Helix by helix: changes to a 92-residue minibinder against an Xanthocytophaga domain

The target is a carboxypeptidase regulatory-like domain-containing protein from Xanthocytophaga, and the sequence shown may be one domain of it. Every structure and every verdict on binding here is computed; none comes from an experiment.

Target sequence: MKKAALGLLILTLLSFAFTTPKQITTTALRVTVLDDAGNIQEGAKVTLYKTQEDFEKEQNPVSAAQTTSNKGFVIFRSLEPKIYYVAVSKGDLDNSGGSTQTQELKSGAVNKVNIIIE

Starting binder sequence: SEALAAALAQGTPEQREQRFRFYASQFLPDRQEFLQWIRRQMRAAGAKGMNMREKRELRRRLIREYIRQNQGRVDPDFLDAARQYYLSEANQ

Predicted structure:
């Protein structure tokens, strides 16, 4: 399921040399949330953690939790090329019974994972 | 059953748990019945007030209980492998 994605963001049109915007070349993670039948889930809260301990105790998240769009995913940017831990919830459903960690992220790419809540 | 148990025991603890849960879902008599039962048990135990570690620990215990209660409806090869897997983890 890995797909190399553009790690470069161009935020502005062409600019003059003295005002050239800084390109962002970061490692990113796209988290898609599915239910146990494989349907995408809008409105799921997704939180990312750097360590298993922080994930298990639900402390020190990498950034503010994000909520999945009507396309069922969120994107976390400016990550390190390491394993991350993902907590997902929507109503009474969560991923405590399923997958909770990523592969080691590829540097400079948009890495993708699917997380099932049940 | 011995080959399945060996396959279930490979990898990191997280990989082993994920693999076990996948195979458990394949050998259970009704996946929806299992998921509904798990949800009821988690709710009754007050899972809303638990952190992720507590929820995952509770789910492990509930899966063992479900298999135990339904062992006559579970593939005997999987039941044997699941018993070996869970007993092995408990002794480590």
């Amino acid at each position: 399921m890995k797909k190399a994605a553009l790690g470069l963001l161009i935020l502005t049109l062409l600019s003059f040399a003295f005002t050239t915007p800084k390109q962002i070349t970061t490692t990113a993670l796209r988290v898609t949330v599915l239910d146990d039948a494989g349907n995408i889930q809008e409105g799921a809260k997704v939180t990312l953690y750097k360590t298993q301990e922080d994930f298990e105790k639900e402390q020190n998240p990498v950034s503010a939790a994000q909520t999945t769009s009507n396309k069922g995913f969120v994107i976390f940017r400016s990550l390190e090329p390491k394993i991350y831990y993902v907590a997902v919830s929507k109503g009474d459903l969560d991923n405590s019974g399923g997958s909770t960690q990523t592969q080691e992220l590829k540097s400079g790419a948009v890495n993708k994972v699917n997380i099932i809540i049940e | 059953s011995e080959a399945l148990a060996a396959a279930l025991a490979q990898g990191t603890p997280e990989q082993r748990e994920q693999r076990f849960r996948f195979y458990a879902s394949q050998f259970l008599p009704d996946r929806q019945e299992f998921l509904q039962w798990i949800r009821r048990q988690m709710r009754a135990a007050g899972a809303k007030g638990m952190n992720m570690r507590e929820k995952r620990e509770l789910r492990r215990r509930l899966i063992r209980e479900y298999i135990r209660q339904n062992q006559g409806r579970v593939d005997p090869d999987f039941l044997d492998a699941a018993r070996q897997y869970y007993l092995s983890e408990a002794n480590q």

The site combines strand and loop surface with a short helix, target residues F55 to K57. In the starting model, binder M52 and R53 lie along that helix, and M52 also reaches target S96. Binder K48, K55, R31 and R59 form salt bridges with target D92, D94, D36 and E118 respectively. Each step below is compared with the best design so far, the reference.

1. The first step is L28R. L28 sits on binder helix 3 and has no steady contact with the target. Per the model, L28R probably enhances recognition of the target, and by a large margin, so it becomes the reference. R28 makes no steady contact either. Elsewhere, binder E17 and R21 now pack on target I116, and R21 hydrogen-bonds to the backbone of D36, while E14 loses its hydrogen bond to T100 and Q32 its bond to D36. A charged side chain may simply suit an exposed position better than leucine, but the contacts do not settle it.

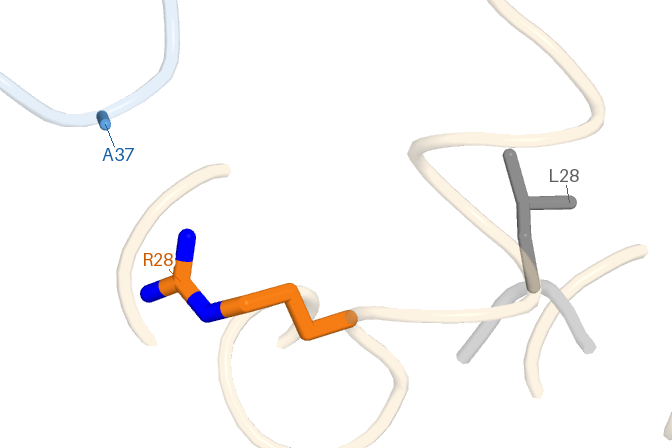
Close-up of L28R, with the old side chain gray, the new one orange and target residue A37 blue; the old binder is laid onto the new pose. Each close-up shows one of several predicted models, with close polar atoms joined by dashes; the text counts only contacts that most of the models share.

2. This step pairs E17Y with M52Y. E17, on helix 2, packs on target I116. M52, on helix 4, packs on F55, E56, A87 and S96, and its backbone hydrogen-bonds with E56 and E58. Once the E17Y/M52Y variant is adopted, the binder is predicted to bind the target much more loosely, and the reference stays. Y17 keeps I116 and gains a hydrogen bond to the backbone of D36. Y52 gains hydrogen bonds to N95 and the backbone of V88, but the backbone bonds to E56 and E58 are gone. That loss may matter, though the pair cannot be split into separate effects.

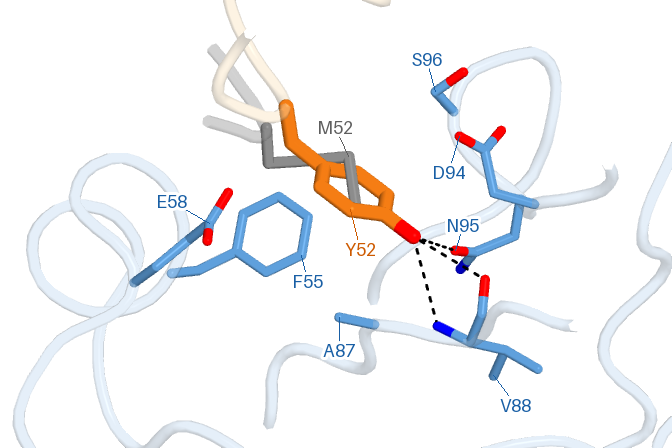
Close-up of M52Y with target residues F55, E58, A87, V88, D94, N95 and S96.

3. M52A takes the same methionine, with the same contacts, down to a methyl group. Predicted binding to the target after M52A: strongly reduced, tentatively. The reference is kept. A52 has no steady contact, the pose shifts, and contacts from binder E17, R21 and L35 are lost as well. Alanine is probably too small to fill the space methionine occupies beside F55 and A87.

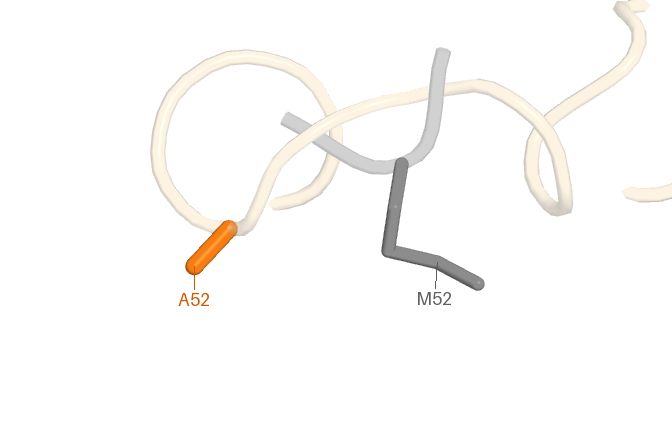
Close-up of M52A, with the old binder laid onto the new pose; no target residue is close enough to be drawn.

4. R21A concerns helix 2, where R21 hydrogen-bonds to the backbone of target D36 and packs on I116. The R21A mutation is predicted to compromise affinity for the target severely, so the reference does not change. A21 touches nothing steadily, and binder E17 loses I116 while N51 loses K57. The likely reason is that alanine has neither the length nor the charge to replace arginine beside an aspartate.

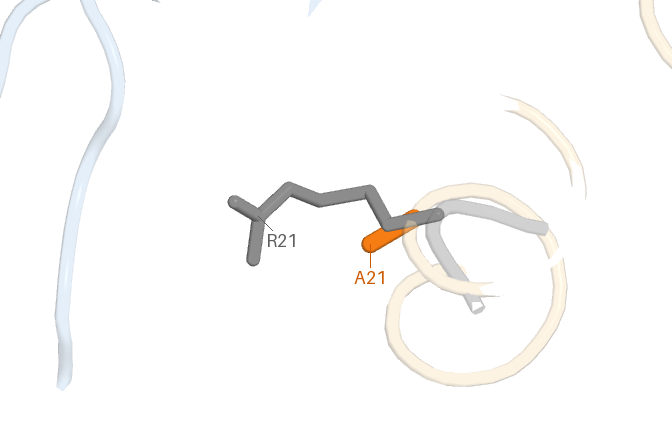
Close-up of R21A, with the old binder laid onto the new pose; no target residue is close enough to be drawn.

5. R21K puts a different side chain at the same position, against the same arginine contacts with D36 and I116. Per the model, R21K probably leaves recognition of the target intact, and the reference stays as it was. K21 forms a salt bridge with D36 and still packs on I116. A long, positively charged side chain seems to be enough here.

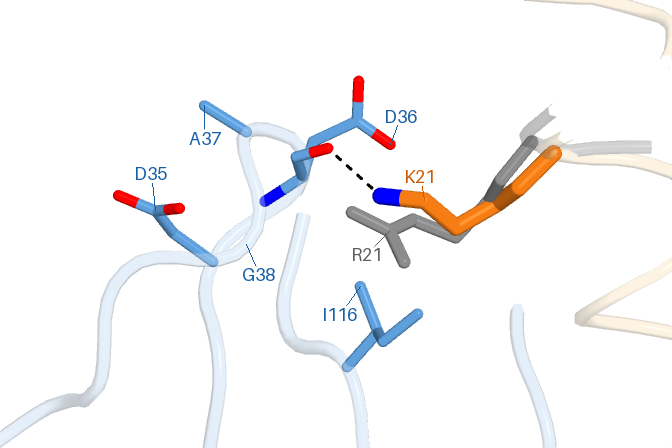
Close-up of R21K with target residues D35, D36, A37, G38 and I116.

6. Two changes come together here, L35Y and R56N. L35, on helix 3, packs on target D36 and E118; R56, on helix 4, packs on F55 and S96. Once the L35Y/R56N variant is adopted, the binder is predicted to bind the target far more loosely, and the reference holds. The model does not place this variant reliably, so there are no new contacts to interpret. Tyrosine is bulkier than leucine and asparagine shorter than arginine; either could be at fault.

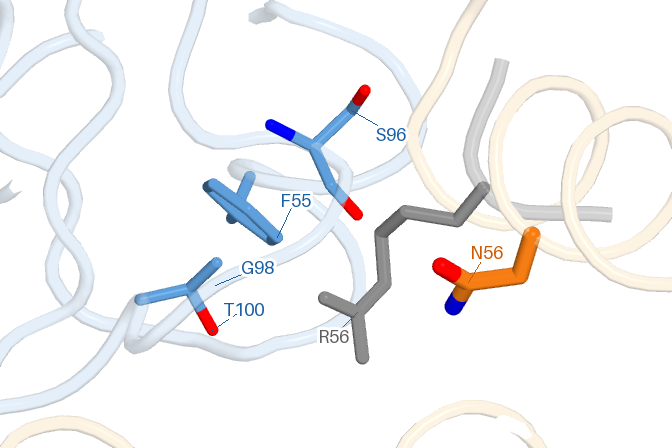
Close-up of R56N, laid onto the earlier design's pose, with target residues F55, S96, G98 and T100.

7. E14Q removes a negative charge from helix 2, where E14 only grazes target N114. Predicted binding to the target after E14Q: unchanged, tentatively. The reference remains. Q14 makes light contact with S99, Q101, V113 and N114. At such a marginal contact, the charge probably counts for little.

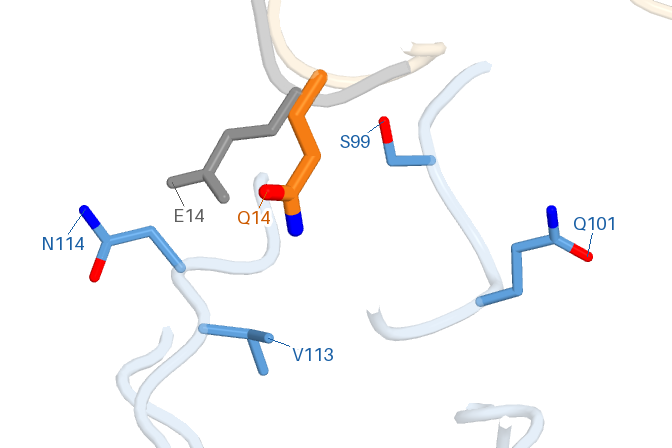
Close-up of E14Q with target residues S99, Q101, V113 and N114.

8. R21E and R53I are made together. R21 has its contacts with D36 and I116; R53, on helix 4, packs on target E56 and shares backbone hydrogen bonds with it. The R21E/R53I pair is predicted to compromise affinity for the target badly, and the reference is retained. Again the model gives no dependable placement. Glutamate near D36 would set like charges together, a plausible cause, but R53I may contribute too.

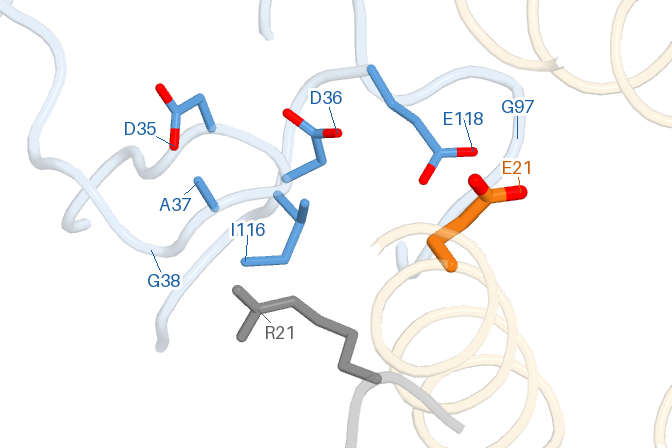
Close-up of R21E, laid onto the earlier design's pose, with target residues D35, D36, A37, G38, G97, I116 and E118.

9. L35W and R56H revisit two positions already described: L35 against D36 and E118, R56 against F55 and S96. Per the model, L35W/R56H probably impairs recognition of the target, and heavily, so the reference stands. The pose is too uncertain to read contacts from. Tryptophan's bulk at 35 is one possible cause, but no step separates the two positions.

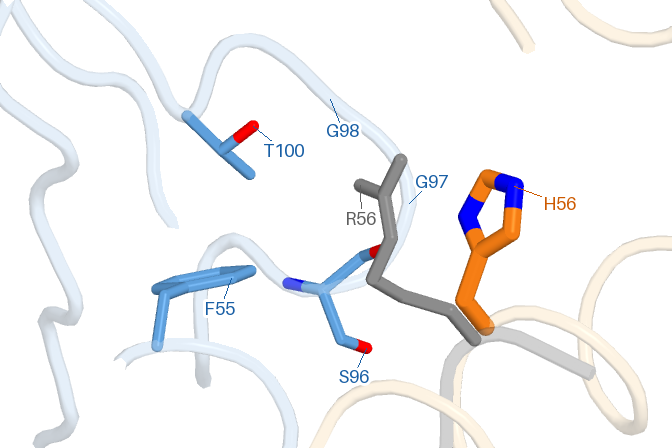
Close-up of R56H with target residues F55, S96, G97, G98 and T100.

10. Y86K moves to helix 5, where Y86 packs on target G97 and E118 and hydrogen-bonds to E118. Once the Y86K variant is adopted, the binder is predicted to bind the target much more loosely; the reference is unchanged. K86 has no steady contact, the pose shifts, and binder E17 and R21 lose their contacts with I116 and D36. Lysine could in principle attract E118, but it has no aromatic ring to replace tyrosine's packing.

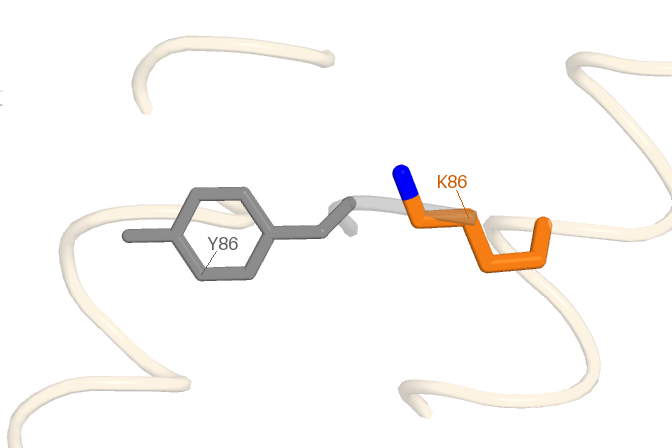
Close-up of Y86K, with the old binder laid onto the new pose; no target residue is close enough to be drawn.

11. E17M replaces the helix 2 glutamate that packs on target I116. Predicted binding to the target after E17M: unchanged, tentatively. The reference stays. M17 packs on I116 too, so the negative charge is probably not needed for this contact.

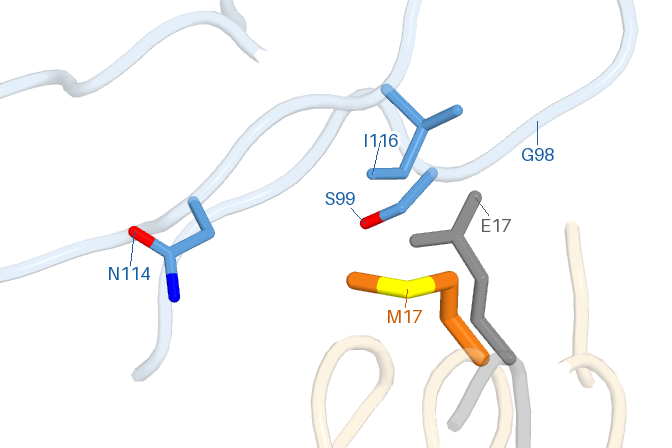
Close-up of E17M with target residues G98, S99, N114 and I116.

12. Y86F keeps the ring at position 86 and removes only the hydroxyl; Y86 itself contacts G97 and E118. The Y86F mutation is predicted to compromise affinity for the target severely, and the reference is kept. F86 still packs on G97 but loses E118, while binder R56 gains a hydrogen bond to the backbone of S96. The missing hydroxyl, and with it the bond to E118, is the likely reason.

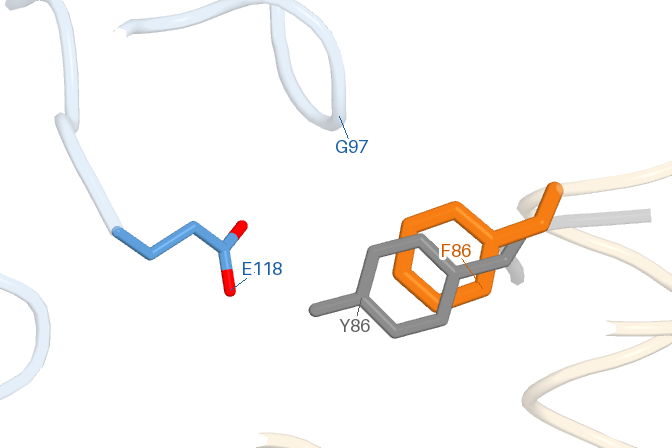
Close-up of Y86F with target residues G97 and E118.

13. K55R and I63V both fall on helix 4. K55 forms a salt bridge with target D94, and I63 has no steady contact. Per the model, K55R/I63V probably enhances recognition of the target, a plain gain, and the pair becomes the new reference. R55 forms salt bridges with both E58 and D94, while V63 touches nothing steadily. Binder R21 now forms salt bridges with D36 and E118. The second salt bridge from R55 may help, but I63V is not tested alone.

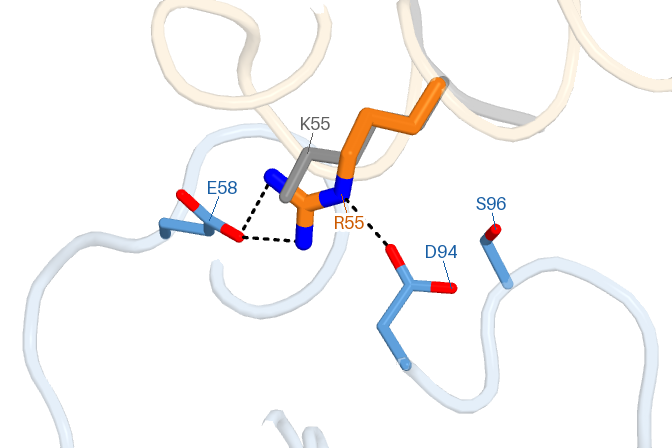
Close-up of K55R with target residues E58, D94 and S96.

14. Y86P returns to the tyrosine that packs on G97 and E118 and hydrogen-bonds to E118. Once the Y86P variant is adopted, the binder is predicted to bind the target far more loosely, so the reference remains. P86 makes no steady contact, and contacts from binder E14, E17 and R21 to N114, I116 and D36 disappear. Proline offers neither an aromatic ring nor a hydroxyl, which probably explains the loss.

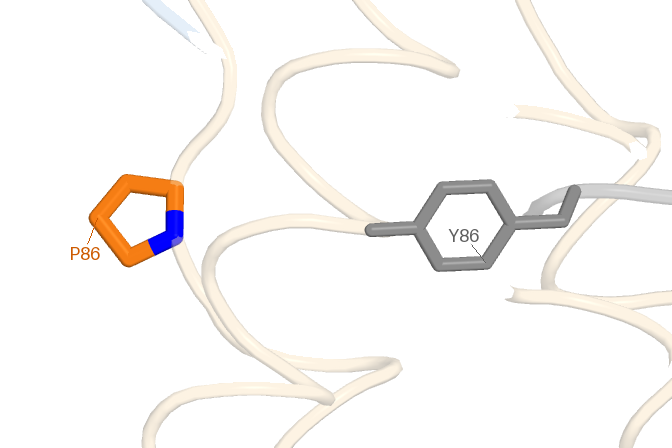
Close-up of Y86P, with the old binder laid onto the new pose; no target residue is close enough to be drawn.

15. E33Q neutralizes a helix 3 residue that has no steady contact with the target. Predicted binding to the target after E33Q: unchanged, tentatively. The reference stays. Q33 makes no steady contact either, so the charge probably has little to act on.

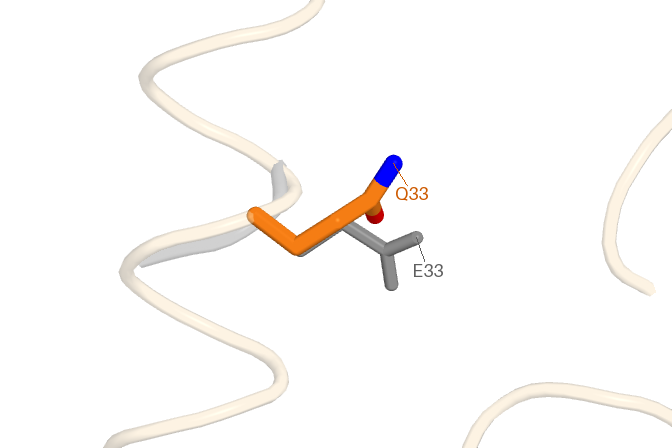
Close-up of E33Q; no target residue is close enough to be drawn.

16. D30H, also on helix 3, replaces an aspartate without steady target contact. The D30H mutation is predicted to spare affinity for the target, and the reference is not replaced. H30 is equally free of contact, which fits the flat result.

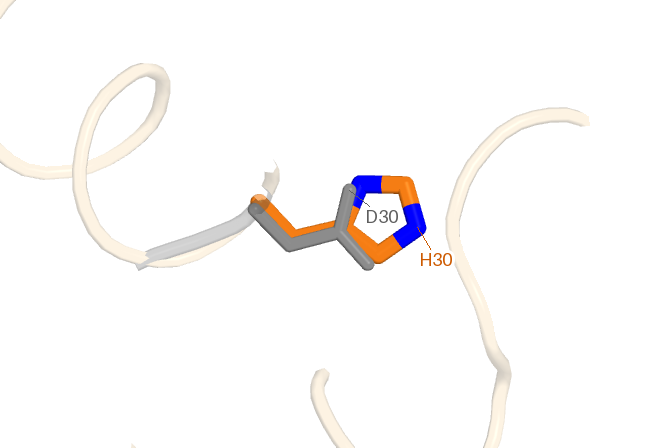
Close-up of D30H; no target residue is close enough to be drawn.

17. E89D shortens an acidic side chain in the loop after helix 5, again away from steady target contact. Per the model, E89D probably leaves recognition of the target intact, and the reference carries on. D89 keeps the charge and still touches nothing steadily.

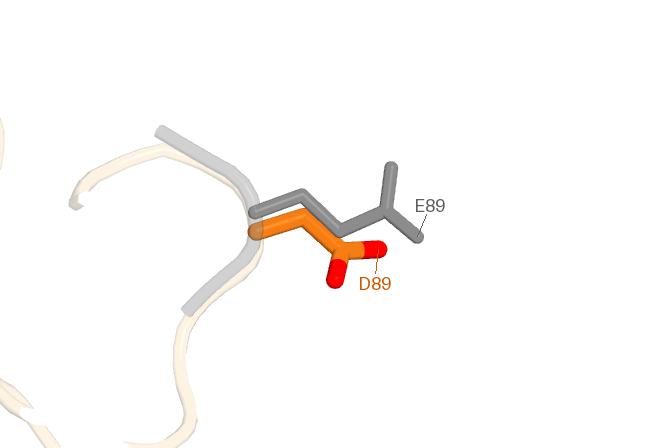
Close-up of E89D; no target residue is close enough to be drawn.

18. F20R exchanges an aromatic residue on helix 2 for a charged one; F20 has no steady target contact. Once the F20R variant is adopted, the binder is predicted to bind the target more tightly, a plain gain, and it becomes the reference. R20 has no steady contact itself. At the binder's start, S1 hydrogen-bonds to the backbone of G38, the backbone of A3 bonds to N114, and L4 packs on L34, while E14, E17 and R21 lose contacts. Arginine may suit an exposed position better than phenylalanine, but the contacts do not show how it leads to these shifts.

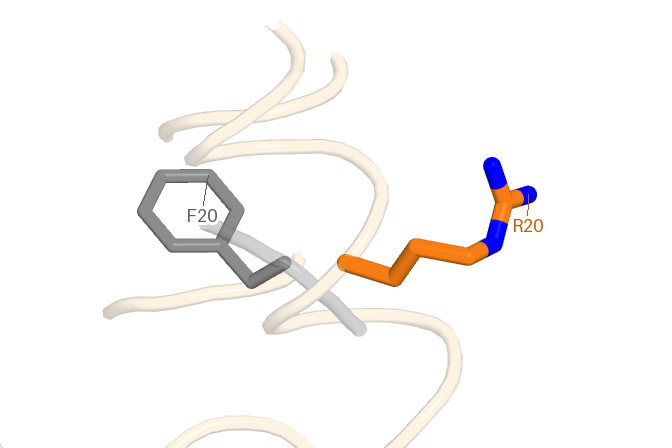
Close-up of F20R, with the old binder laid onto the new pose; no target residue is close enough to be drawn.

The overall best is therefore the step 18 design, which carries F20R, L28R, K55R and I63V and is predicted to bind far better than the start.

Final binder sequence: SEALAAALAQGTPEQREQRRRFYASQFRPDRQEFLQWIRRQMRAAGAKGMNMRERRELRRRLVREYIRQNQGRVDPDFLDAARQYYLSEANQ

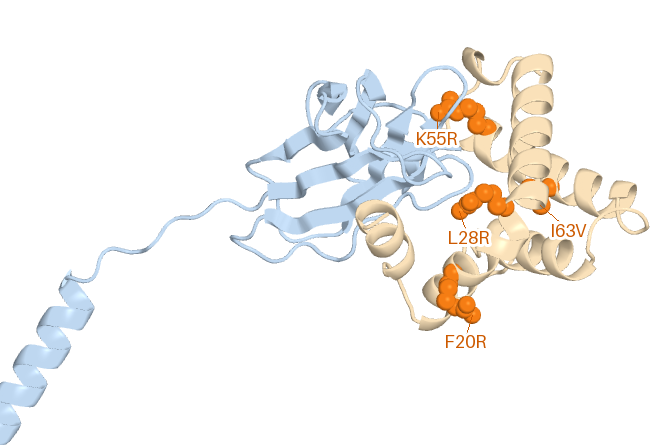
The whole final complex, with the target pale blue, the binder pale orange and the side chains that differ from the start shown as orange spheres.

What this target wants, as far as the predictions go, is a binder that holds a few positions closely. Position 86 is the most demanding: the model favors tyrosine, with both its ring and its hydroxyl, beside G97 and E118, and lysine, phenylalanine and proline all fare far worse. Position 52 favors methionine against F55 and A87; alanine fares far worse, and tyrosine does too, though only alongside E17Y. Position 21 favors a long positive side chain near D36: lysine matches arginine, alanine does not, and glutamate fails in a pair. In the final model R21 no longer has a steady contact, so its role there is less certain.

The acidic patch of D92, D94, E58 and E118 suits basic side chains, and the final model meets it with R43, K48, R55 and R59. Arginine at 55 looks favorable, with the doubt that I63V came with it. Leucine at 35 and arginine at 56 are best left alone, since both paired replacements fare far worse, though neither position is tested singly. Positions 14 and 17 tolerate the single changes tried. Away from the contacts, arginine in place of a hydrophobic residue is favored at 20 and 28, while the small changes at 30, 33 and 89 make no clear difference.